Scientist: The target is the Type III secretion system flagellar brake protein YcgR PilZN domain-containing protein, from Nitrospinota.
Target sequence: MAIESADIPFVMGQKVTATIRGEVFSVCIRGWLKGQYVITDLPKVGGDVYRVAPQTGVQIHFIKDGLFVNFKSSASYALAQAISLLVIEYPRNADMHNLRKFERFKANIPATFFMKKVIKNLKIPELSGISAQAGR
Starting nanobody, numbered sequentially along the chain: EVQLVESGGGLVQAGGSLRLSCAASGFTIRGKLLTWYRQAPGKEREWVAAILPGGEADYADSVKGRFTISRDNSKNTVYLQMNSLKPEDTAVYYCNVREYLDSGGFLDYWGQGTQVTVSS
Every structure and every binding outcome we discuss is computed, and none has been measured. The first candidate carries P53->I/D58->N, both in the CDR2 loop. How does it fare against the starting design?

Colleague: It comes out behind in the prediction, so the start remains the incumbent. There, P53 packs against the target's T17, while D58 rests on I63 and its side chain hydrogen-bonds to the backbone of G66. With both replacements the model gives no trustworthy placement, so no new contacts can be read. Losing the negative charge at 58 may contribute, but the pair can't be separated.

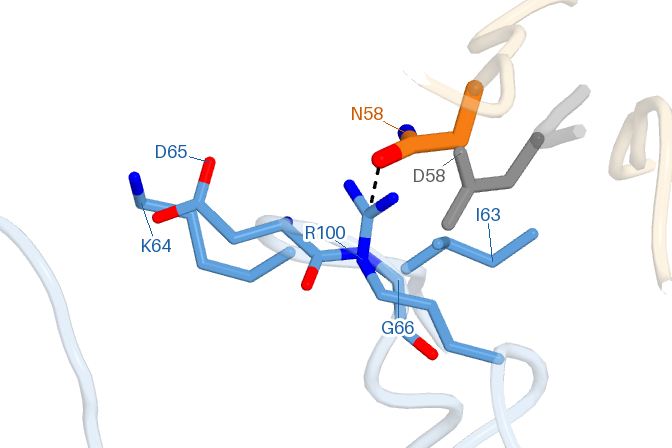
Close-up of D58->N, with the old side chain in gray, the new one in orange, and the target's I63, K64, D65, G66 and R100 in blue. Here and below, any dashes link polar atoms that lie close in one sampled model; the description keeps to bonds found in a majority of the models.

Scientist: Next is G54->P/F106->V, one replacement in CDR2 and one in CDR3.

Colleague: This one is predicted to be severely damaging, and the incumbent stays. G54 uses its backbone to hydrogen-bond with the target's T17, and F106 packs on I119. The candidate has no reliable pose to compare. My inference is that proline hurts at 54, since it lacks the backbone N-H that glycine has, but the smaller V106 could share the blame.

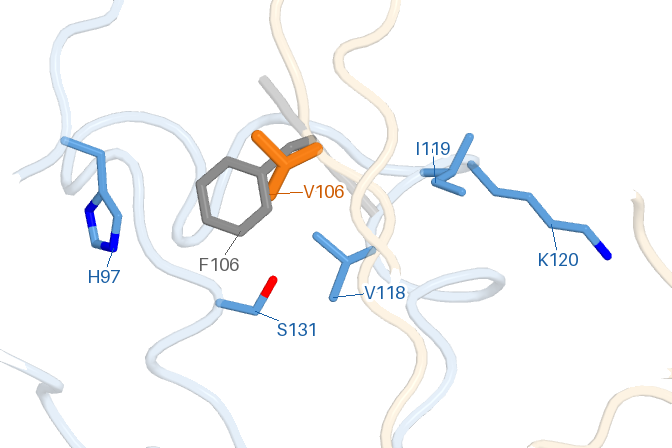
Close-up of F106->V with the target's H97, V118, I119, K120 and S131.

Scientist: G31->F, alone, in CDR1?

Colleague: It outperforms the incumbent in silico and takes its place, so F31 is carried forward. G31 has almost no contact with the target, just a graze against H61. F31 packs on G22 and V24. The likely reason is that a large aromatic side chain offers a greasy surface where glycine has none. The modelled pose also shifts, so the gain may not be purely local.

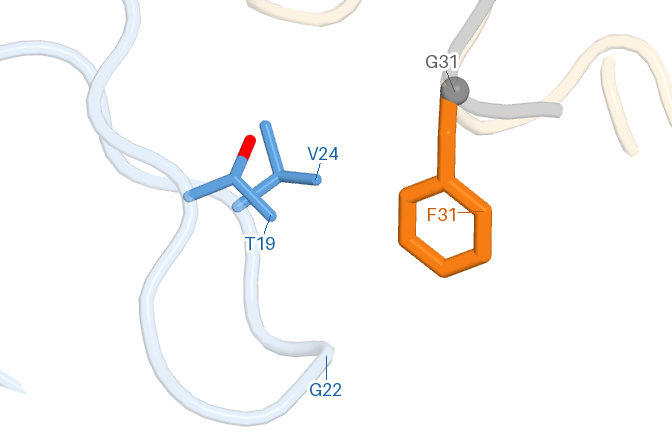
Close-up of G31->F with the target's T19, G22 and V24.

Scientist: Now E56->R/R98->W, in CDR2 and CDR3.

Colleague: Predicted to be tolerated: it lands level with the incumbent, which stays. E56 packs on the target's K15; R56 does too, but brings like charge close to it. R98 hydrogen-bonds to H97 and packs on it, whereas W98 packs on H97 and R104. In the shifted pose, the binder's Y37 gains a hydrogen bond to H97 and D108 a salt bridge with R104. Perhaps these gains offset the charge clash at K15.

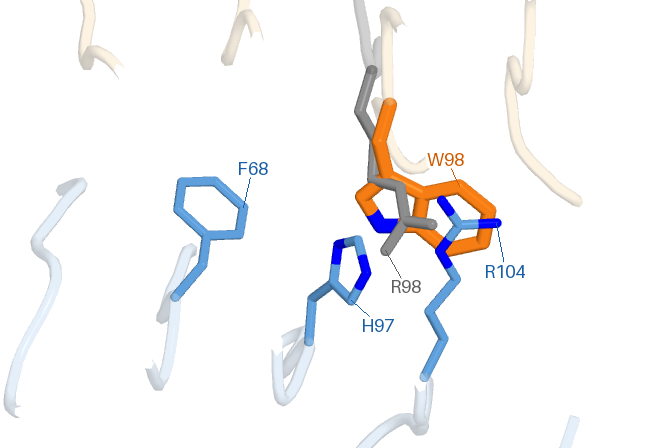
Close-up of R98->W with the target's F68, H97 and R104.

Scientist: L33->I, a single replacement in CDR1?

Colleague: It underperforms in silico, and the incumbent keeps L33. Both side chains pack on the target's F68, and both are greasy and similar in size. The pose moves, but the listed contacts don't explain the loss.

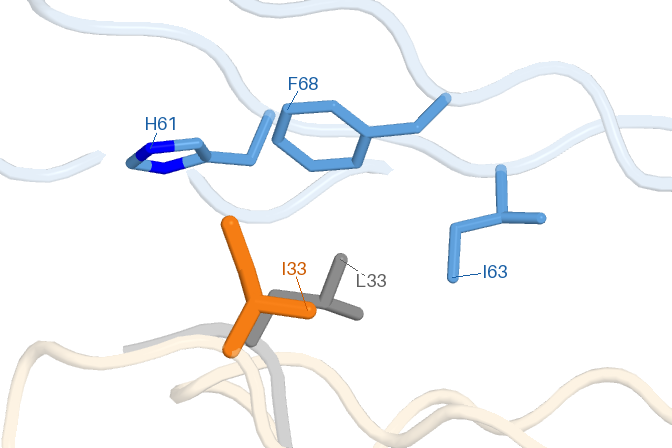
Close-up of L33->I with the target's H61, I63 and F68.

Scientist: What about F27->Y/P53->H, in CDR1 and CDR2?

Colleague: That candidate falls behind in the prediction, so neither replacement is kept. Position 27 has no lasting contact with the target before or after. P53 leaves T17, and H53 packs on V24 instead. Elsewhere, F106 gains packing on H97 while Y100 loses D95. The lost proline contact with T17 is a plausible cause, though F27->Y isn't ruled out.

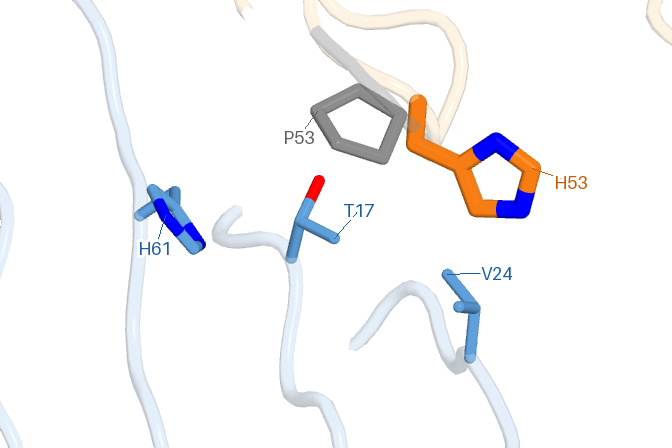
Close-up of P53->H with the target's T17, V24 and H61.

Scientist: Two CDR3 replacements, L101->Y/Y109->D?

Colleague: No real change is predicted, and the incumbent stands. L101 makes no steady contact, while Y101 packs on the target's I109, P110 and F113. Y109 only brushes I124, and D109 forms a salt bridge with K117, as opposite charges would allow. Yet these additions bring no predicted benefit. The pose shifts, and the contacts don't show what cancels them.

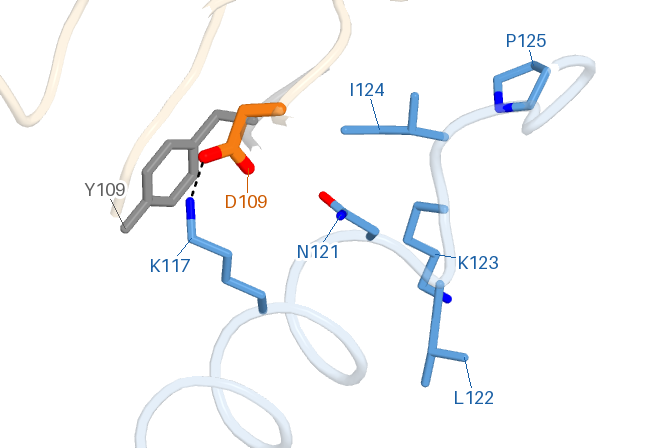
Close-up of Y109->D with the target's K117, N121, L122, K123, I124 and P125.

Scientist: Then A50->P/S103->V, in CDR2 and CDR3.

Colleague: Strongly damaging, according to the prediction, so both are dropped. Oddly, the contacts look no poorer: A50 lightly touches the target's I63 and L99, and P50 packs on both. Position 103 has no steady contact either way. The pose shifts, but nothing in the contact list accounts for so large a drop.

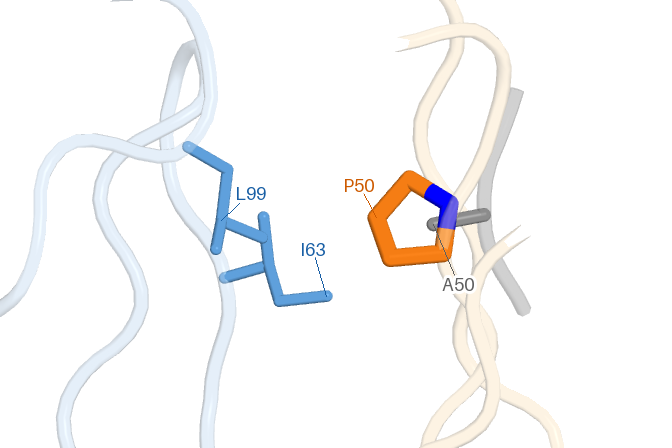
Close-up of A50->P with the target's I63 and L99.

Scientist: G26->S/L33->K, both in CDR1?

Colleague: Far behind the incumbent in the prediction, and not carried forward. G26 has no steady contact with the target, and L33 packs on F68. The candidate's placement is too uncertain to read. A reasonable inference is that a charged lysine suits the greasy face of F68 poorly, although G26->S comes along with it.

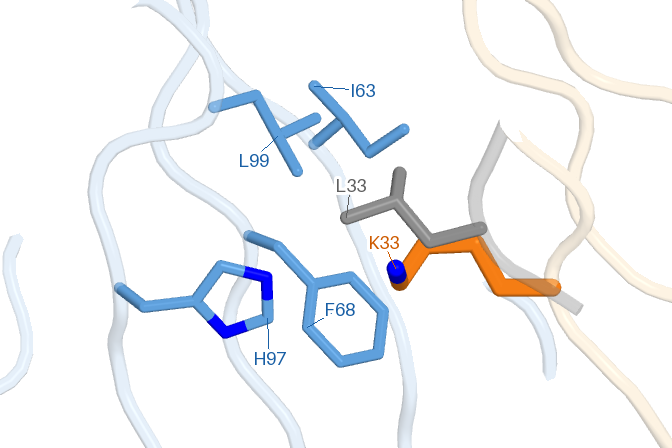
Close-up of L33->K with the target's I63, F68, H97 and L99.

Scientist: F31->L/D58->P, in CDR1 and CDR2?

Colleague: This is predicted to be heavily damaging, so F31 and D58 remain. F31 packs on the target's G22 and V24; L31 only grazes them, along with T19 and H61. P58 still packs on I63 but loses the side-chain hydrogen bond to G66's backbone, as proline has no polar side chain to make it. The salt bridge from the binder's D61 to R100 also goes, as does Y100's packing on D95. The two replacements can't be ranked by blame.

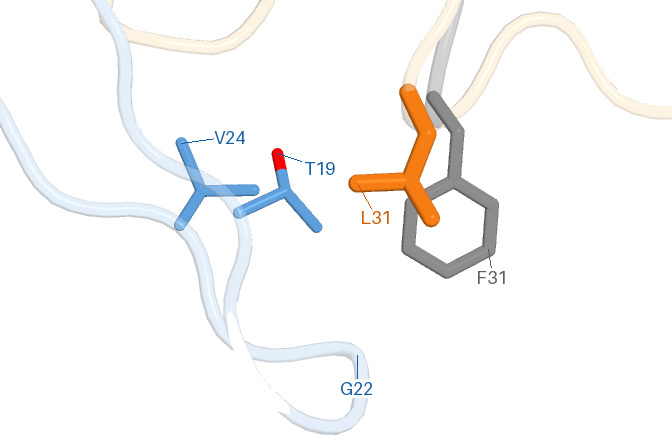
Close-up of F31->L, the old binder laid onto the new pose, with the target's T19, G22 and V24.

Scientist: Y100->F by itself, in CDR3?

Colleague: Tolerated, by the prediction; it neither gains nor loses noticeably, and the incumbent keeps Y100. The tyrosine packs on the target's F68, N70 and D95, and the phenylalanine keeps F68 and N70. Since the aromatic ring is retained, the hydroxyl is probably not essential here.

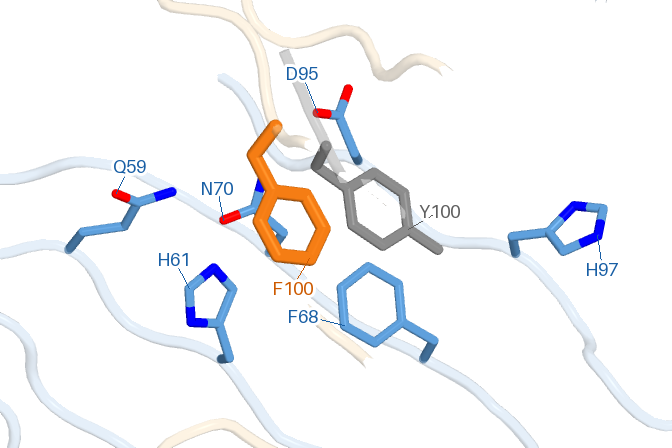
Close-up of Y100->F with the target's Q59, H61, F68, N70, D95 and H97.

Scientist: And L101->I, also alone in CDR3?

Colleague: Its predicted result is on a par with the incumbent's, which is left unchanged. Neither L101 nor I101 has a steady contact with the target, so a swap between two similar greasy side chains would be expected to matter little, even though the pose shifts.

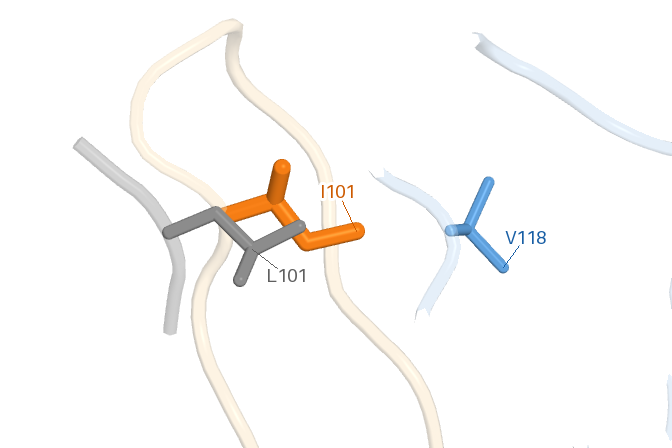
Close-up of L101->I, the old binder laid onto the new pose, with the target's V118.

Scientist: P53->S, a lone replacement in CDR2?

Colleague: It trails the incumbent in silico, so P53 stays. The proline packs on the target's T17; the serine makes only slight contact with T17 and V24. The smaller, more polar side chain probably covers less of this patch. Here no second replacement clouds the reading.

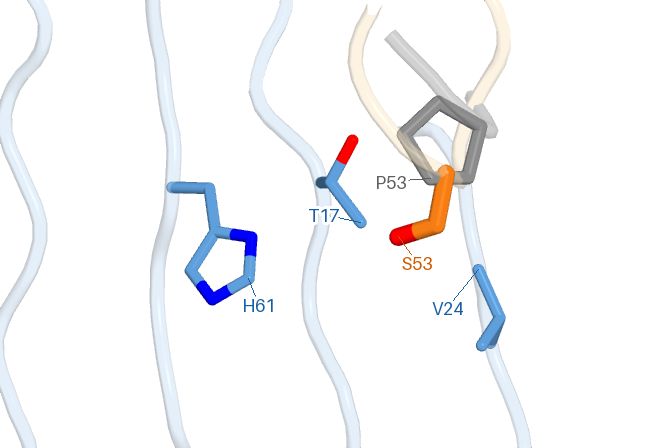
Close-up of P53->S with the target's T17, V24 and H61.

Scientist: Now Y100->F/D108->E, both in CDR3.

Colleague: Predicted to be advantageous: this candidate becomes the incumbent, carrying F100 and E108 forward with F31. F100 keeps its packing on the target's F68 and N70. D108 has no steady contact, whereas E108 hydrogen-bonds backbone to backbone with K116. E56 also gains packing on V16 and T17, and Y37 a hydrogen bond to L99's backbone, while D61's salt bridge with R100 is lost. As Y100->F alone makes no real difference, the gain probably needs D108->E, but that replacement isn't tested by itself.

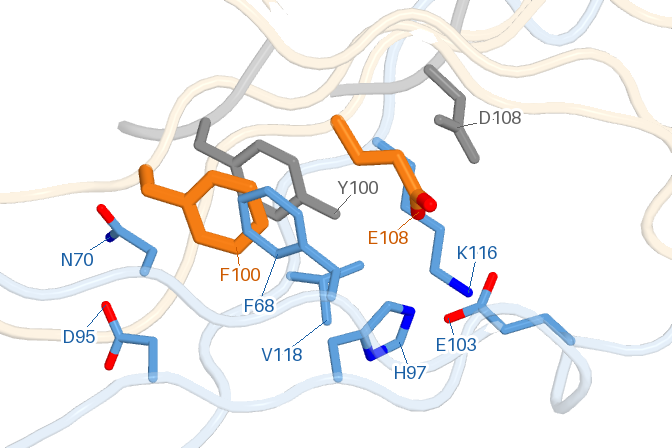
Close-up of Y100->F/D108->E with the target's F68, N70, D95, H97, E103, K116 and V118.

Scientist: L33->D/G105->T, in CDR1 and CDR3?

Colleague: It drops far behind in the prediction, and the incumbent is unchanged. Yet D33 looks well placed: it hydrogen-bonds to the target's H61 and N70 and packs on H61 and F68, where L33 packs on F68 alone. G105 grazes D95, V118 and K120; T105 has no steady contact. Y37's bond to L99's backbone and E56's packing on V16 also disappear. The pair leaves the cause open.

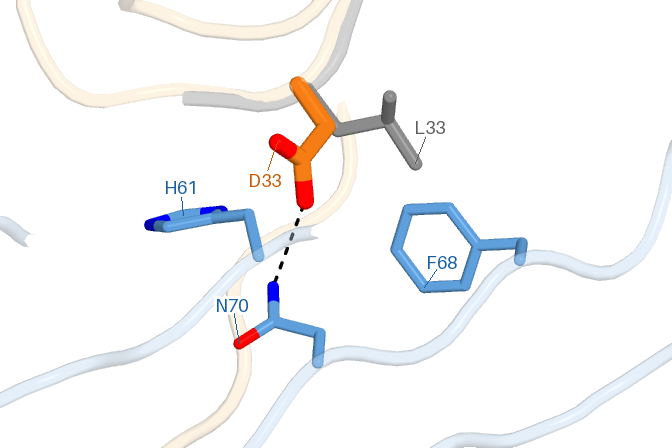
Close-up of L33->D, the old binder laid onto the new pose, with the target's H61, F68 and N70.

Scientist: A50->L/Y59->E, both in CDR2?

Colleague: Severely damaging in the prediction, so A50 and Y59 stay. A50 sits lightly against the target's I63 and L99, and Y59 just reaches R100. No dependable pose emerges for the candidate. Leucine may be too bulky for position 50, but that is a guess, and Y59->E is equally untested alone.

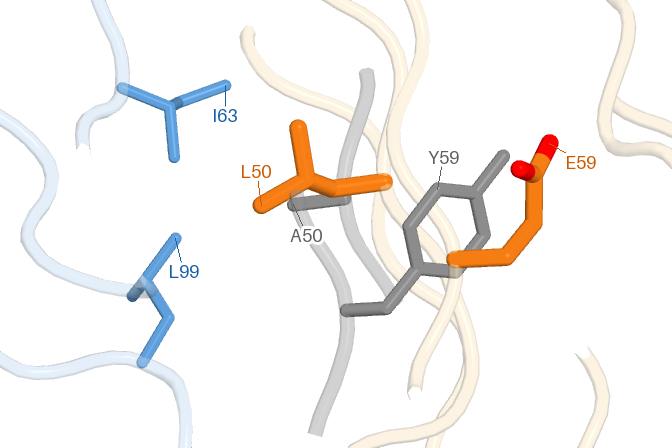
Close-up of A50->L/Y59->E with the target's I63 and L99.

Scientist: L33->D/R98->G, in CDR1 and CDR3?

Colleague: This pair comes out ahead in the prediction and becomes the incumbent, adding D33 and G98 to F31, F100 and E108. D33 hydrogen-bonds to the target's H61 and packs on H61 and F68. R98 gives up its hydrogen bond and packing on H97, and G98 touches nothing steadily. Meanwhile, A50 packs on F68, F100 on H61, and E56's side chain hydrogen-bonds to T17's backbone. D33 adding a polar contact to H61 is a likely help. Since L33->D fares badly beside G105->T, its partner clearly matters.

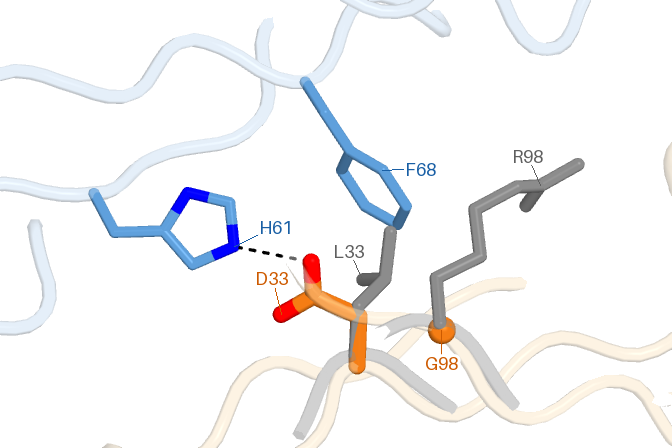
Close-up of L33->D/R98->G, the old binder laid onto the new pose, with the target's H61 and F68.

Scientist: And L52->D/F106->L, in CDR2 and CDR3?

Colleague: It underperforms by a wide margin in silico, so neither replacement is adopted. L52 packs on the target's H61, F62, I63 and F68, but D52 keeps only I63. F106 packs on F68 and H97, and L106 keeps just H97. E56 gains a salt bridge with K15, which evidently doesn't compensate. The likeliest reason is that a charged side chain is a poor fit for L52's greasy surroundings, with F106->L as a possible accomplice.

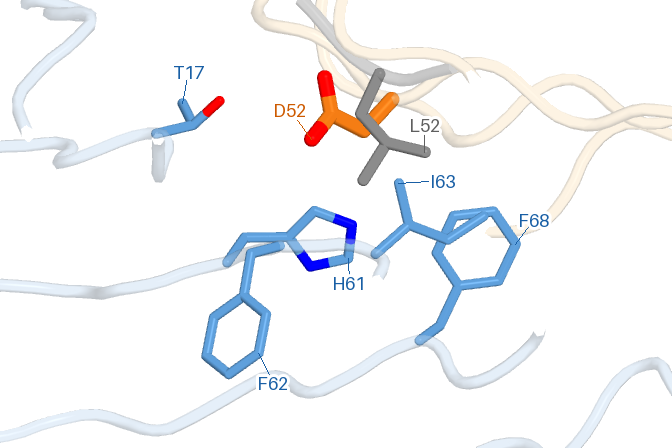
Close-up of L52->D with the target's T17, H61, F62, I63 and F68.

Scientist: So which design stands as the overall best?

Colleague: The one with G31->F, L33->D, R98->G, Y100->F and D108->E, which is predicted to be far better than the start.
Final sequence: EVQLVESGGGLVQAGGSLRLSCAASGFTIRFKDLTWYRQAPGKEREWVAAILPGGEADYADSVKGRFTISRDNSKNTVYLQMNSLKPEDTAVYYCNVGEFLDSGGFLEYWGQGTQVTVSS

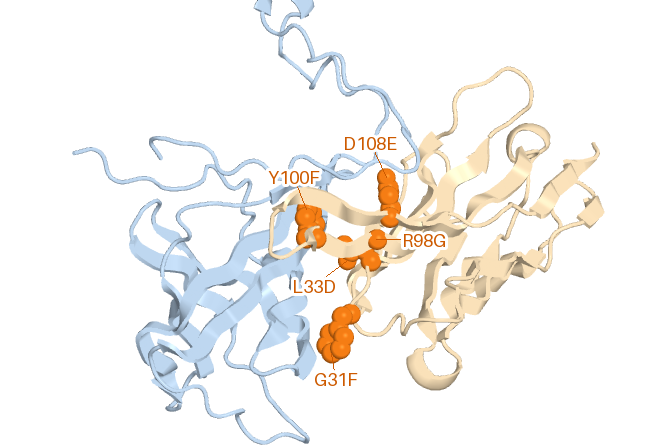
The whole final complex, with the target in pale blue, the binder in pale orange, and the side chains that differ from the start as orange spheres.

Scientist: What does this target want from a binder, then?

Colleague: The predictions favor a greasy centre with polar contacts around it. L52 covers the target's H61, F62, I63 and F68, and aspartate there, in a pair, fares very badly. At 100 an aromatic ring suits the surface around F68 and N70, with or without the hydroxyl. F106 packs on F68 and H97; valine and leucine both accompany large losses, always with a partner. At 31, phenylalanine against V24 beats glycine outright.

Around that centre, P53 belongs on T17: serine alone is worse, and isoleucine and histidine do no better in pairs. D58 seems worth keeping for its side-chain bonds to the backbone of D65 and G66, though it is only ever changed alongside something else. D33 can reach H61, but its value depends on its companions; isoleucine alone is worse there, and lysine does badly in a pair.

Some contacts matter less than they look. R98's grip on H97 appears dispensable, and position 101 accepts several side chains. E56 makes many contacts in the final model, yet arginine is tolerated there in a pair. The salt bridges from R30 to E23 and D102 to K72 look sensible by charge, but no replacement tests them.

What to avoid is proline at 54 or 58, and proline or leucine at 50, with the caution that each of these comes from a paired candidate.